The target is prefoldin subunit beta, part of a chaperone that captures unfolded proteins. The site combines a pair of beta strands with the neighbouring helices, offering backbone hydrogen bonds, hydrophobic side chains and several glutamates.

Target sequence: MAENKLPEQQILMQFQAYQEQLQSILLQKENLRMQTLEMEKALEELEASKEKTAFKIVGPIMIKKTVDEIRTEMKERKESYELRVKTLNAAEERVSKKLKEMEDEIRKLVGK

The starting design is an 83-residue minibinder: SESRDDDLARALAALLKRAGSPVVVFVSRDDGSSESLAVPPDMSLEDLRRALVPFLRRPGRSTMVLVGLSESDARAFLRLLRQ

Structure prediction before any mutation:
Amino acid sequence: MAENKLPEQQILMQFQAYQEQLQSILLQKENLRMQTLEMEKALEELEASKEKTAFKIVGPIMIKKTVDEIRTEMKERKESYELRVKTLNAAEERVSKKLKEMEDEIRKLVGK
Amino acid sequence: SESRDDDLARALAALLKRAGSPVVVFVSRDDGSSESLAVPPDMSLEDLRRALVPFLRRPGRSTMVLVGLSESDARAFLRLLRQ
Repeated sequence: MAENKLPEQQILMQFQAYQEQLQSILLQKENLRMQTLEMEKALEELEASKEKTAFKIVGPIMIKKTVDEIRTEMKERKESYELRVKTLNAAEERVSKKLKEMEDEIRKLVGK
Repeated sequence: SESRDDDLARALAALLKRAGSPVVVFVSRDDGSSESLAVPPDMSLEDLRRALVPFLRRPGRSTMVLVGLSESDARAFLRLLRQ
């Protein structure tokens, strides 16, 4: 009848916190993948357009740039997104392992 | 507001359609997120207006890149953003 003691509730709260962290990691990965796909489409359109000049707007300022400069910037950003996904994959693995270890502990506490 | 953003999107869409070429618009924000829009010549004005609304509604600092516009049209685009 005393199934929920304060120490057991603390373990369950920590388990839930890790679950929320995992969901956040998965969402961030999906957002980065979507942004990468949109960037690939934009790069294809830049190549198809044959334009050589672009205008970059930053706040009130317009800067004239070459399409080659823009293409290089977009490729570097795409690579940065890919590196962030690799970092998130490693974090996902660590959090998933921790959740499995805690699940086993929770099962022992509840199941006796 | 939503009404002001819709009116701005309509004006920007009309400008892009008058340019007559494929135009690539993409936006980069402080949080590292970015969005991109390719504007093929056969995109309807209404579809272009709807595609522009998300680019206008995101808060924070933004960087835009316009390809396929003349310098005068790019300056007109900037003037519309700033009103």

All structures here are computed, and each mutation's effect is inferred from those predictions rather than measured.

At the start, the binder's third strand pairs with the target, Met64 making a backbone hydrogen bond to target Ile57 and Leu66 to target Phe55. Its third helix covers target Phe55, Ile57, Pro60 and Met62, while its first two strands meet the target's helices. Each mutant is built on and compared with the best design so far, the incumbent.

Assuming the binder acquires V24I, L66H and R82Y, the complex is predicted to be far less stable. In the incumbent, Val24 rests against target Glu45, Leu66 against target Ile57 and Arg82 against target Pro60. The mutant has no reliable docked structure, so its contacts are unknown. A polar histidine in the hydrophobic strand contact is a plausible cause, but the three mutations can't be separated.

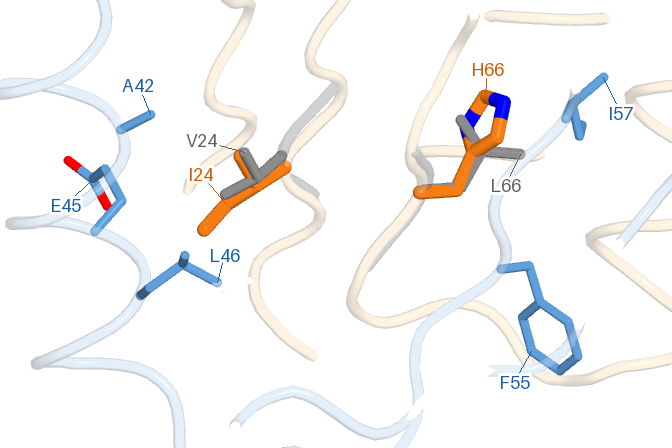
L66H and V24I near target Glu45, Phe55 and Ile57, with old side chains gray, new ones orange and target residues blue. The close-ups each come from a single predicted structure, whose polar contacts are dashed; some don't hold up in repeat predictions, and the text doesn't count them.

When you put in S34G and F77Y, predicted affinity roughly holds, and the incumbent stays. Position 34, on the second strand, only grazes the target's helices with or without a side chain, and the new Tyr77 just brushes target Ile57. Elsewhere, the third helix gains contacts with target Pro60, while binder Phe26, Ala38 and Leu78 lose packing on target Met74, Glu45 and Ile57 respectively. The changes may offset each other.

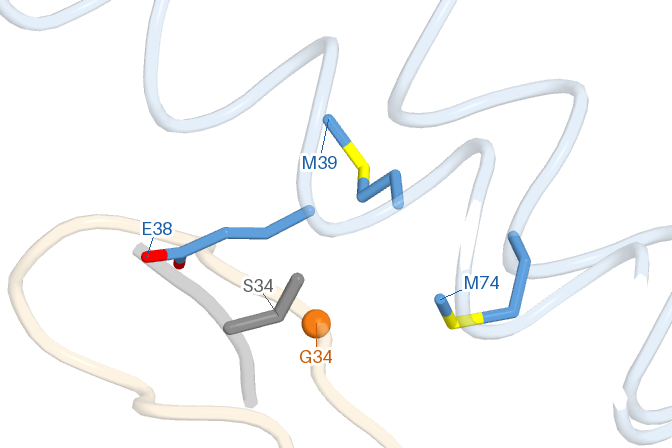
S34G near target Glu38, Met39 and Met74, with the old binder laid onto the new pose.

With A74K present, the binder's modelled hold loosens sharply. Ala74, on the third helix, sets its methyl group against target Phe55, and the lysine mutant can't be placed with confidence. This is a single mutation, so the blame is clear. The likely reason is that a long, charged side chain doesn't fit where the helix lies so close to an aromatic ring.

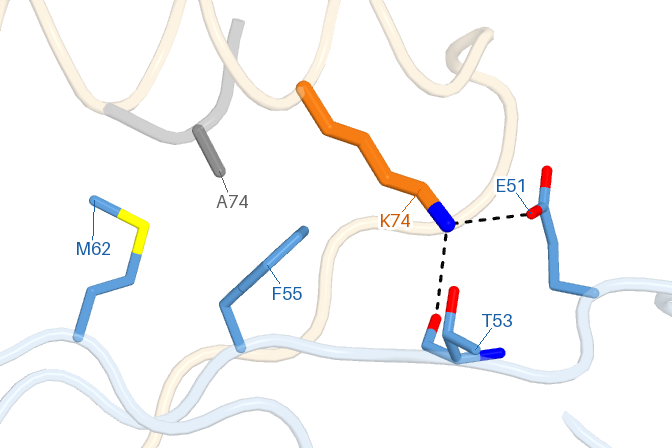
A74K with target Glu51, Thr53, Phe55 and Met62.

With L66H and E71Q together, affinity is expected to decrease greatly. Leu66 normally pairs with target Phe55 and packs against Ile57, while binder Glu71 leans on that same phenylalanine. No convincing complex emerges. A second setback involving His66 adds to the suspicion against it, though Glu71 also loses its charge here.

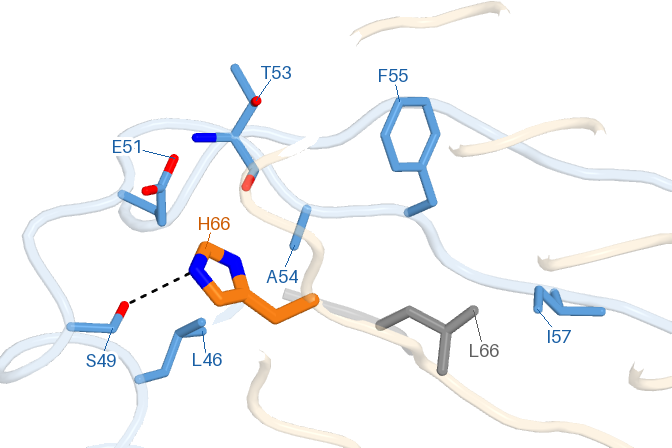
L66H beside target Ala54, Phe55 and Ile57.

If the binder acquires S21R and S36T, the predicted complex is more stable, and this mutant becomes the incumbent. Ser21, in a loop, had no lasting contact, whereas arginine reaches target Glu51 and forms a salt bridge. Thr36 keeps serine's contact with target Ala42 and adds a methyl group, with branching that suits a strand. Binder Leu78 also picks up target Pro60, while Gly32 loses its backbone hydrogen bond to target Tyr81. The salt bridge is the most visible explanation, but either mutation could contribute.

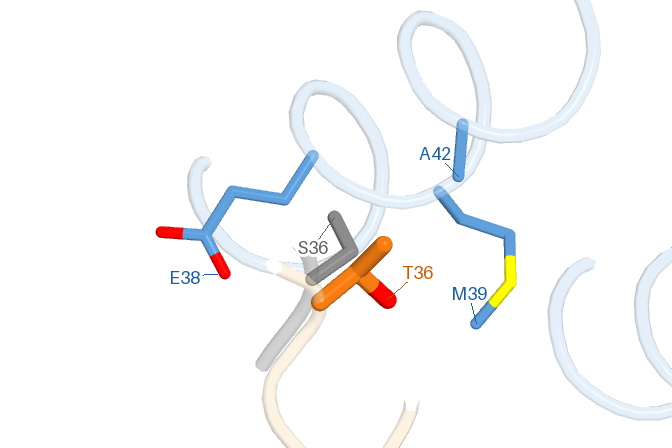
S36T with target Glu38, Met39 and Ala42.

Put T36K, L66F and E71W into that design, and computed affinity falls steeply. All three enlarge residues that already touch the target: Thr36 at target Ala42, Leu66 at Ile57 and Glu71 at Phe55. Crowding is a reasonable guess, though there is no trustworthy pose to check it against.

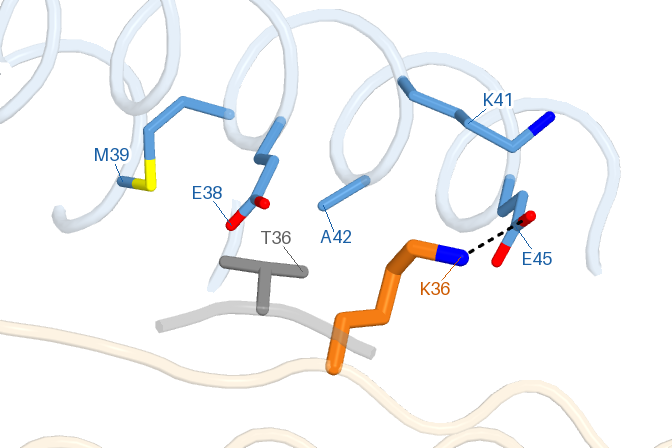
T36K among target Glu38, Lys41, Ala42 and Glu45.

Provided V65A, R75M and F77Y are present, the predicted hold is about the same, and none is kept. Ala65 still touches target Ile70 but loses valine's contact with Lys56. Met75 lies against target Met62 as arginine did, suggesting that this contact needs no charge, and position 77 stays marginal. The third strand sheds other packing while the first two gain contacts with target Glu73 and Arg77, perhaps in compensation.

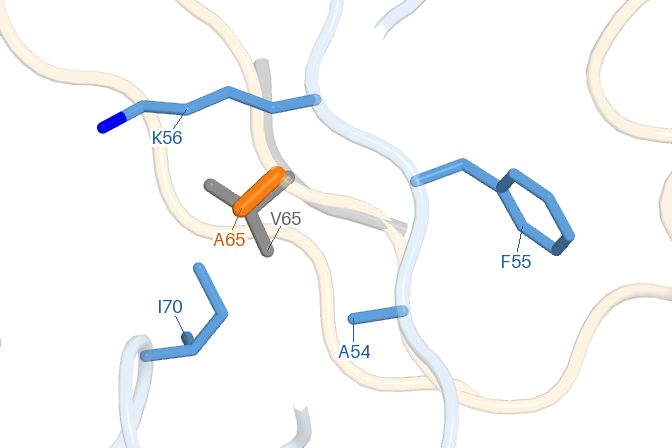
V65A with target Ala54, Phe55, Lys56 and Ile70.

In the event of E71D, predicted affinity stays put, so Glu71 remains. Aspartate is one methylene shorter but keeps both the negative charge and the contact with target Phe55. Glutamate's full length appears unnecessary.

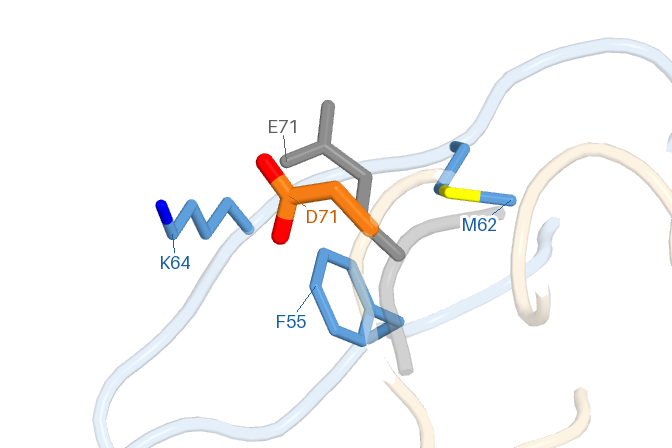
E71D near target Phe55, Met62 and Lys64.

Assuming the binder acquires M64V, the modelled complex is more stable, and the mutation joins the incumbent. Valine makes the same backbone hydrogen bond to target Ile57, and binder Leu66 actually loses its packing on that residue, so the contacts don't explain the gain. One possibility is that valine's strong preference for beta structure steadies the pairing strand.

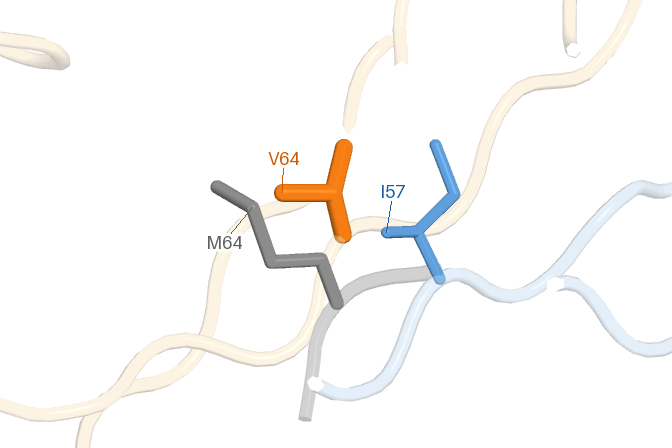
M64V beside target Ile57.

When you add E35Q, E71N and F77Y, predicted affinity falls a long way, leaving no dependable pose. In the incumbent, Glu35 only skims target Glu38, Phe77 skims Ile57, and Glu71 rests on Phe55. Since F77Y has appeared in two neutral mutants, suspicion shifts to the two lost negative charges. The tolerance for similarly sized Asp71 hints that charge matters there, but E35Q can't be excluded.

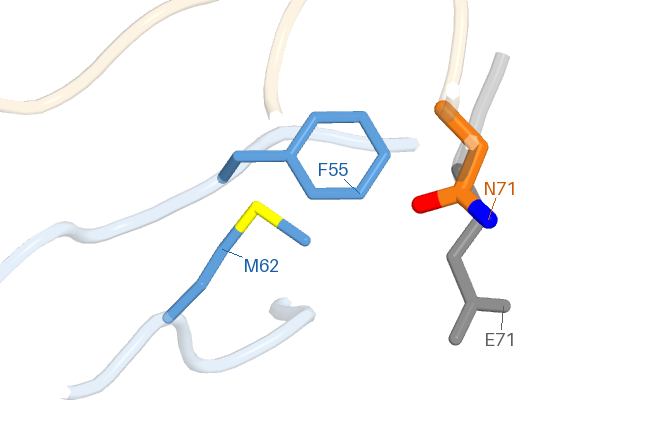
E71N with target Phe55 and Met62.

With L78K present, the computed hold is essentially unchanged, and the incumbent keeps leucine. Both side chains lie against target Ile57 and Pro60, and lysine adds a hydrogen bond to the proline's backbone. Binder Leu66 also regains its contact with Ile57. Lysine's hydrocarbon stem can apparently stand in for leucine at this point on the helix.

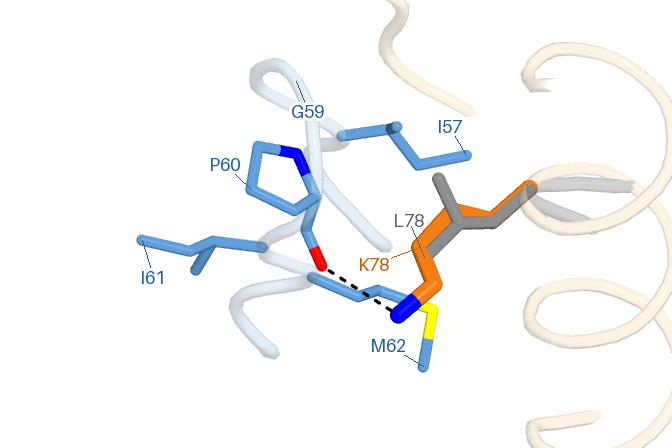
L78K near target Ile57, Gly59, Pro60 and Met62.

In the event of R21Q and G68A, affinity is predicted to decrease sharply, and the binder has no reliable placement. Glutamine can't reproduce the salt bridge from Arg21 to target Glu51. Gly68, in the loop after the pairing strand, lightly touches the same glutamate and may need a backbone shape or clearance that alanine denies. Either mutation could be responsible.

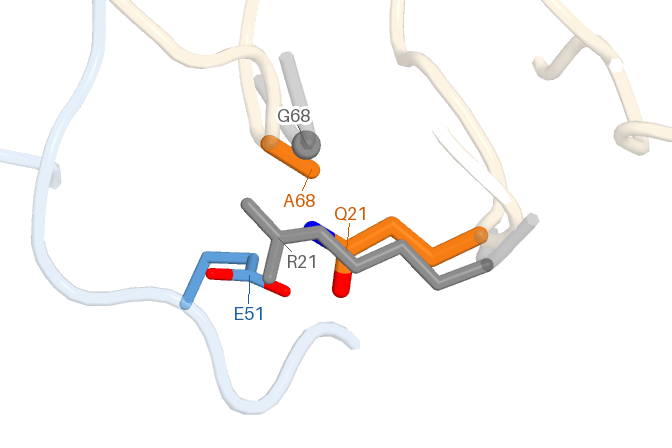
R21Q and G68A near target Glu51, with the mutant laid onto the earlier design's pose.

Should the binder acquire S34N, L66W and E71V, the complex is expected to be much less stable. Ser34 is peripheral, near target Glu38 and Met39, whereas Leu66 and Glu71 both engage target Phe55. Tryptophan's bulk and the loss of the acid are the likelier culprits, though the mutant's pose is too uncertain to tell.

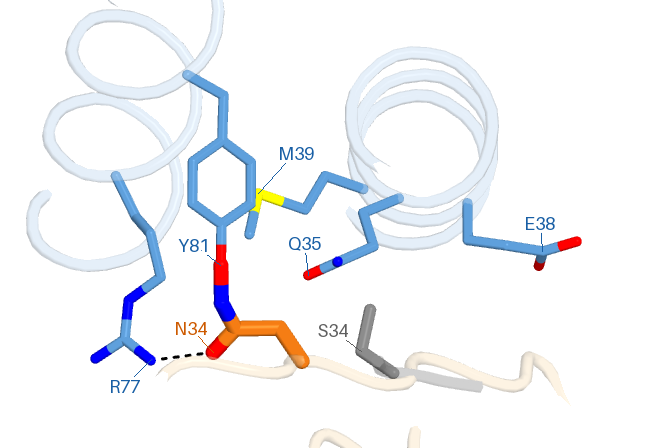
S34N among target Gln35, Glu38, Met39, Arg77 and Tyr81.

Put P54Y into the binder, and modelled affinity falls. Neither proline nor tyrosine at this second-helix position keeps any contact with the target. Yet binder Val24 loses target Glu45, and Phe26 loses target Met39 and Ala42. That suggests an indirect effect, passed through the binder's fold to its first strand.

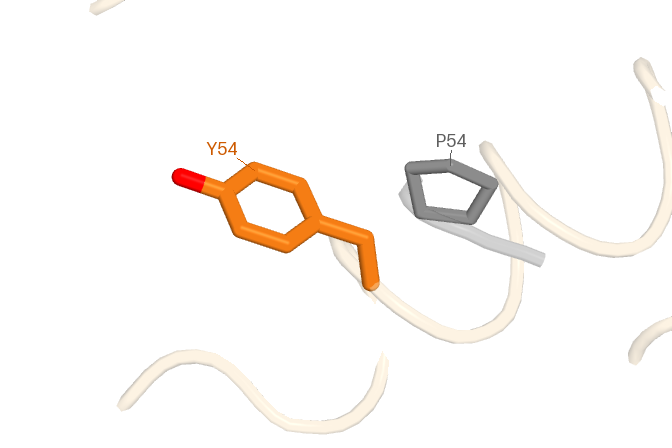
P54Y, with no target residue close enough to be drawn.

Provided F26H, V65I and R82N are present, the predicted hold tightens, and all three enter the incumbent. His26 keeps phenylalanine's contact with target Met74 but gives up Met39 and Ala42. Ile65 lies against target Lys56 and Ile70 as valine did, with an extra carbon that may fill the space better. Asn82 trades arginine's packing on target Pro60 for a hydrogen bond to the backbone of Gly59. Binder Ser34 also gains a backbone hydrogen bond to target Glu38, and Thr63 gains packing on target Val58. No single mutation can claim the credit.

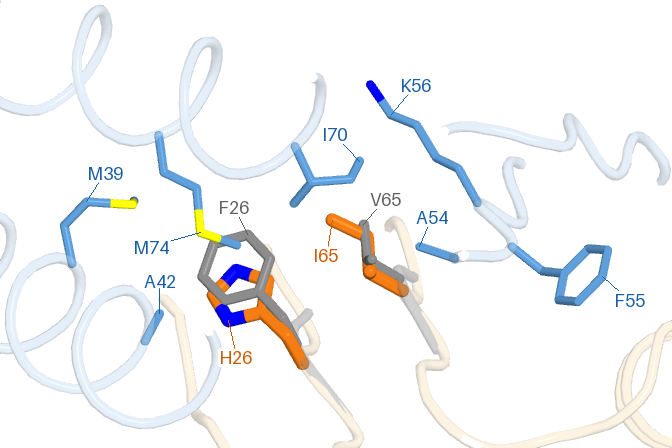
V65I and F26H with target Met39, Ala42, Lys56, Ile70 and Met74.

With A74M, affinity is expected to decrease greatly, and the incumbent stands. Ala74 by now nestles against both target Phe55 and Met62, and methionine leaves no credible docked structure. Because a hydrophobic replacement fares badly just as lysine does, size looks like the shared problem.

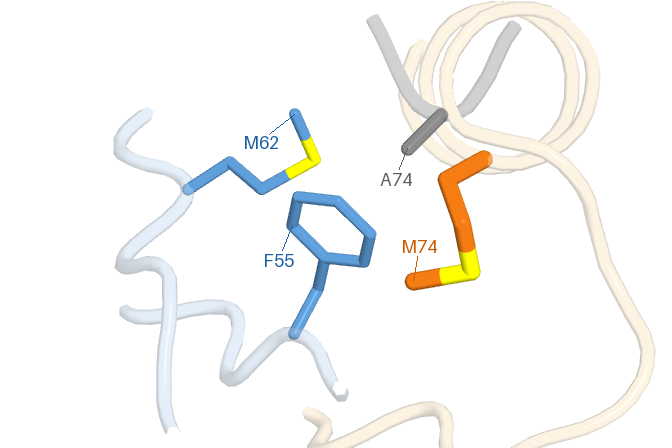
A74M beside target Phe55 and Met62.

The best design overall carries S21R, F26H, S36T, M64V, V65I and R82N. It is predicted to bind far better than the starting design, with a confidently modelled interface.

Final sequence: SESRDDDLARALAALLKRAGRPVVVHVSRDDGSSETLAVPPDMSLEDLRRALVPFLRRPGRSTVILVGLSESDARAFLRLLNQ

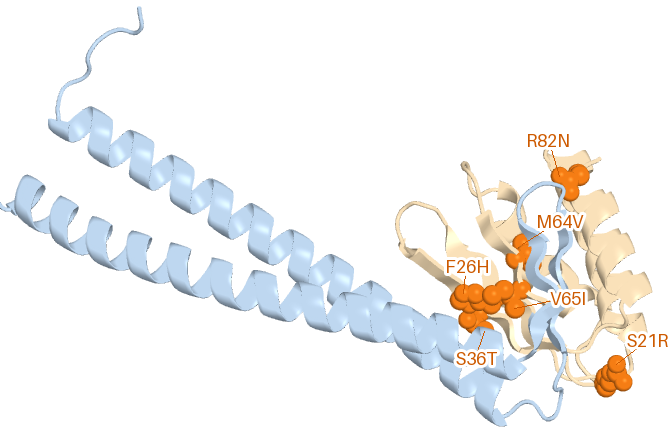
The whole final complex, with the target pale blue, the binder pale orange and side chains that differ from the start as orange spheres.

For this target, the predictions favor a binder strand whose positions 64 and 66 pair with the backbone of target Ile57 and Phe55. Valine suits 64, and the best design follows it with aliphatic Ile65 and Leu66. On the covering helix, they favor a tiny residue at 74 and probably an acid at 71. Positions 75 and 78 accept charged or hydrophobic side chains long enough to pack against target Met62 and against Ile57 and Pro60, respectively. Around the edges, the favored design has Arg21 facing target Glu51, His26 on Met74, Thr36 on Ala42 and Asn82 bonding to Gly59, though each arrived with other mutations.

The clearest things to avoid are a long side chain at binder position 74 and tyrosine in place of Pro54. The predictions also disfavor every combination tried that puts a ring at 66, removes the acid at 71, or replaces Arg21 and Gly68 together.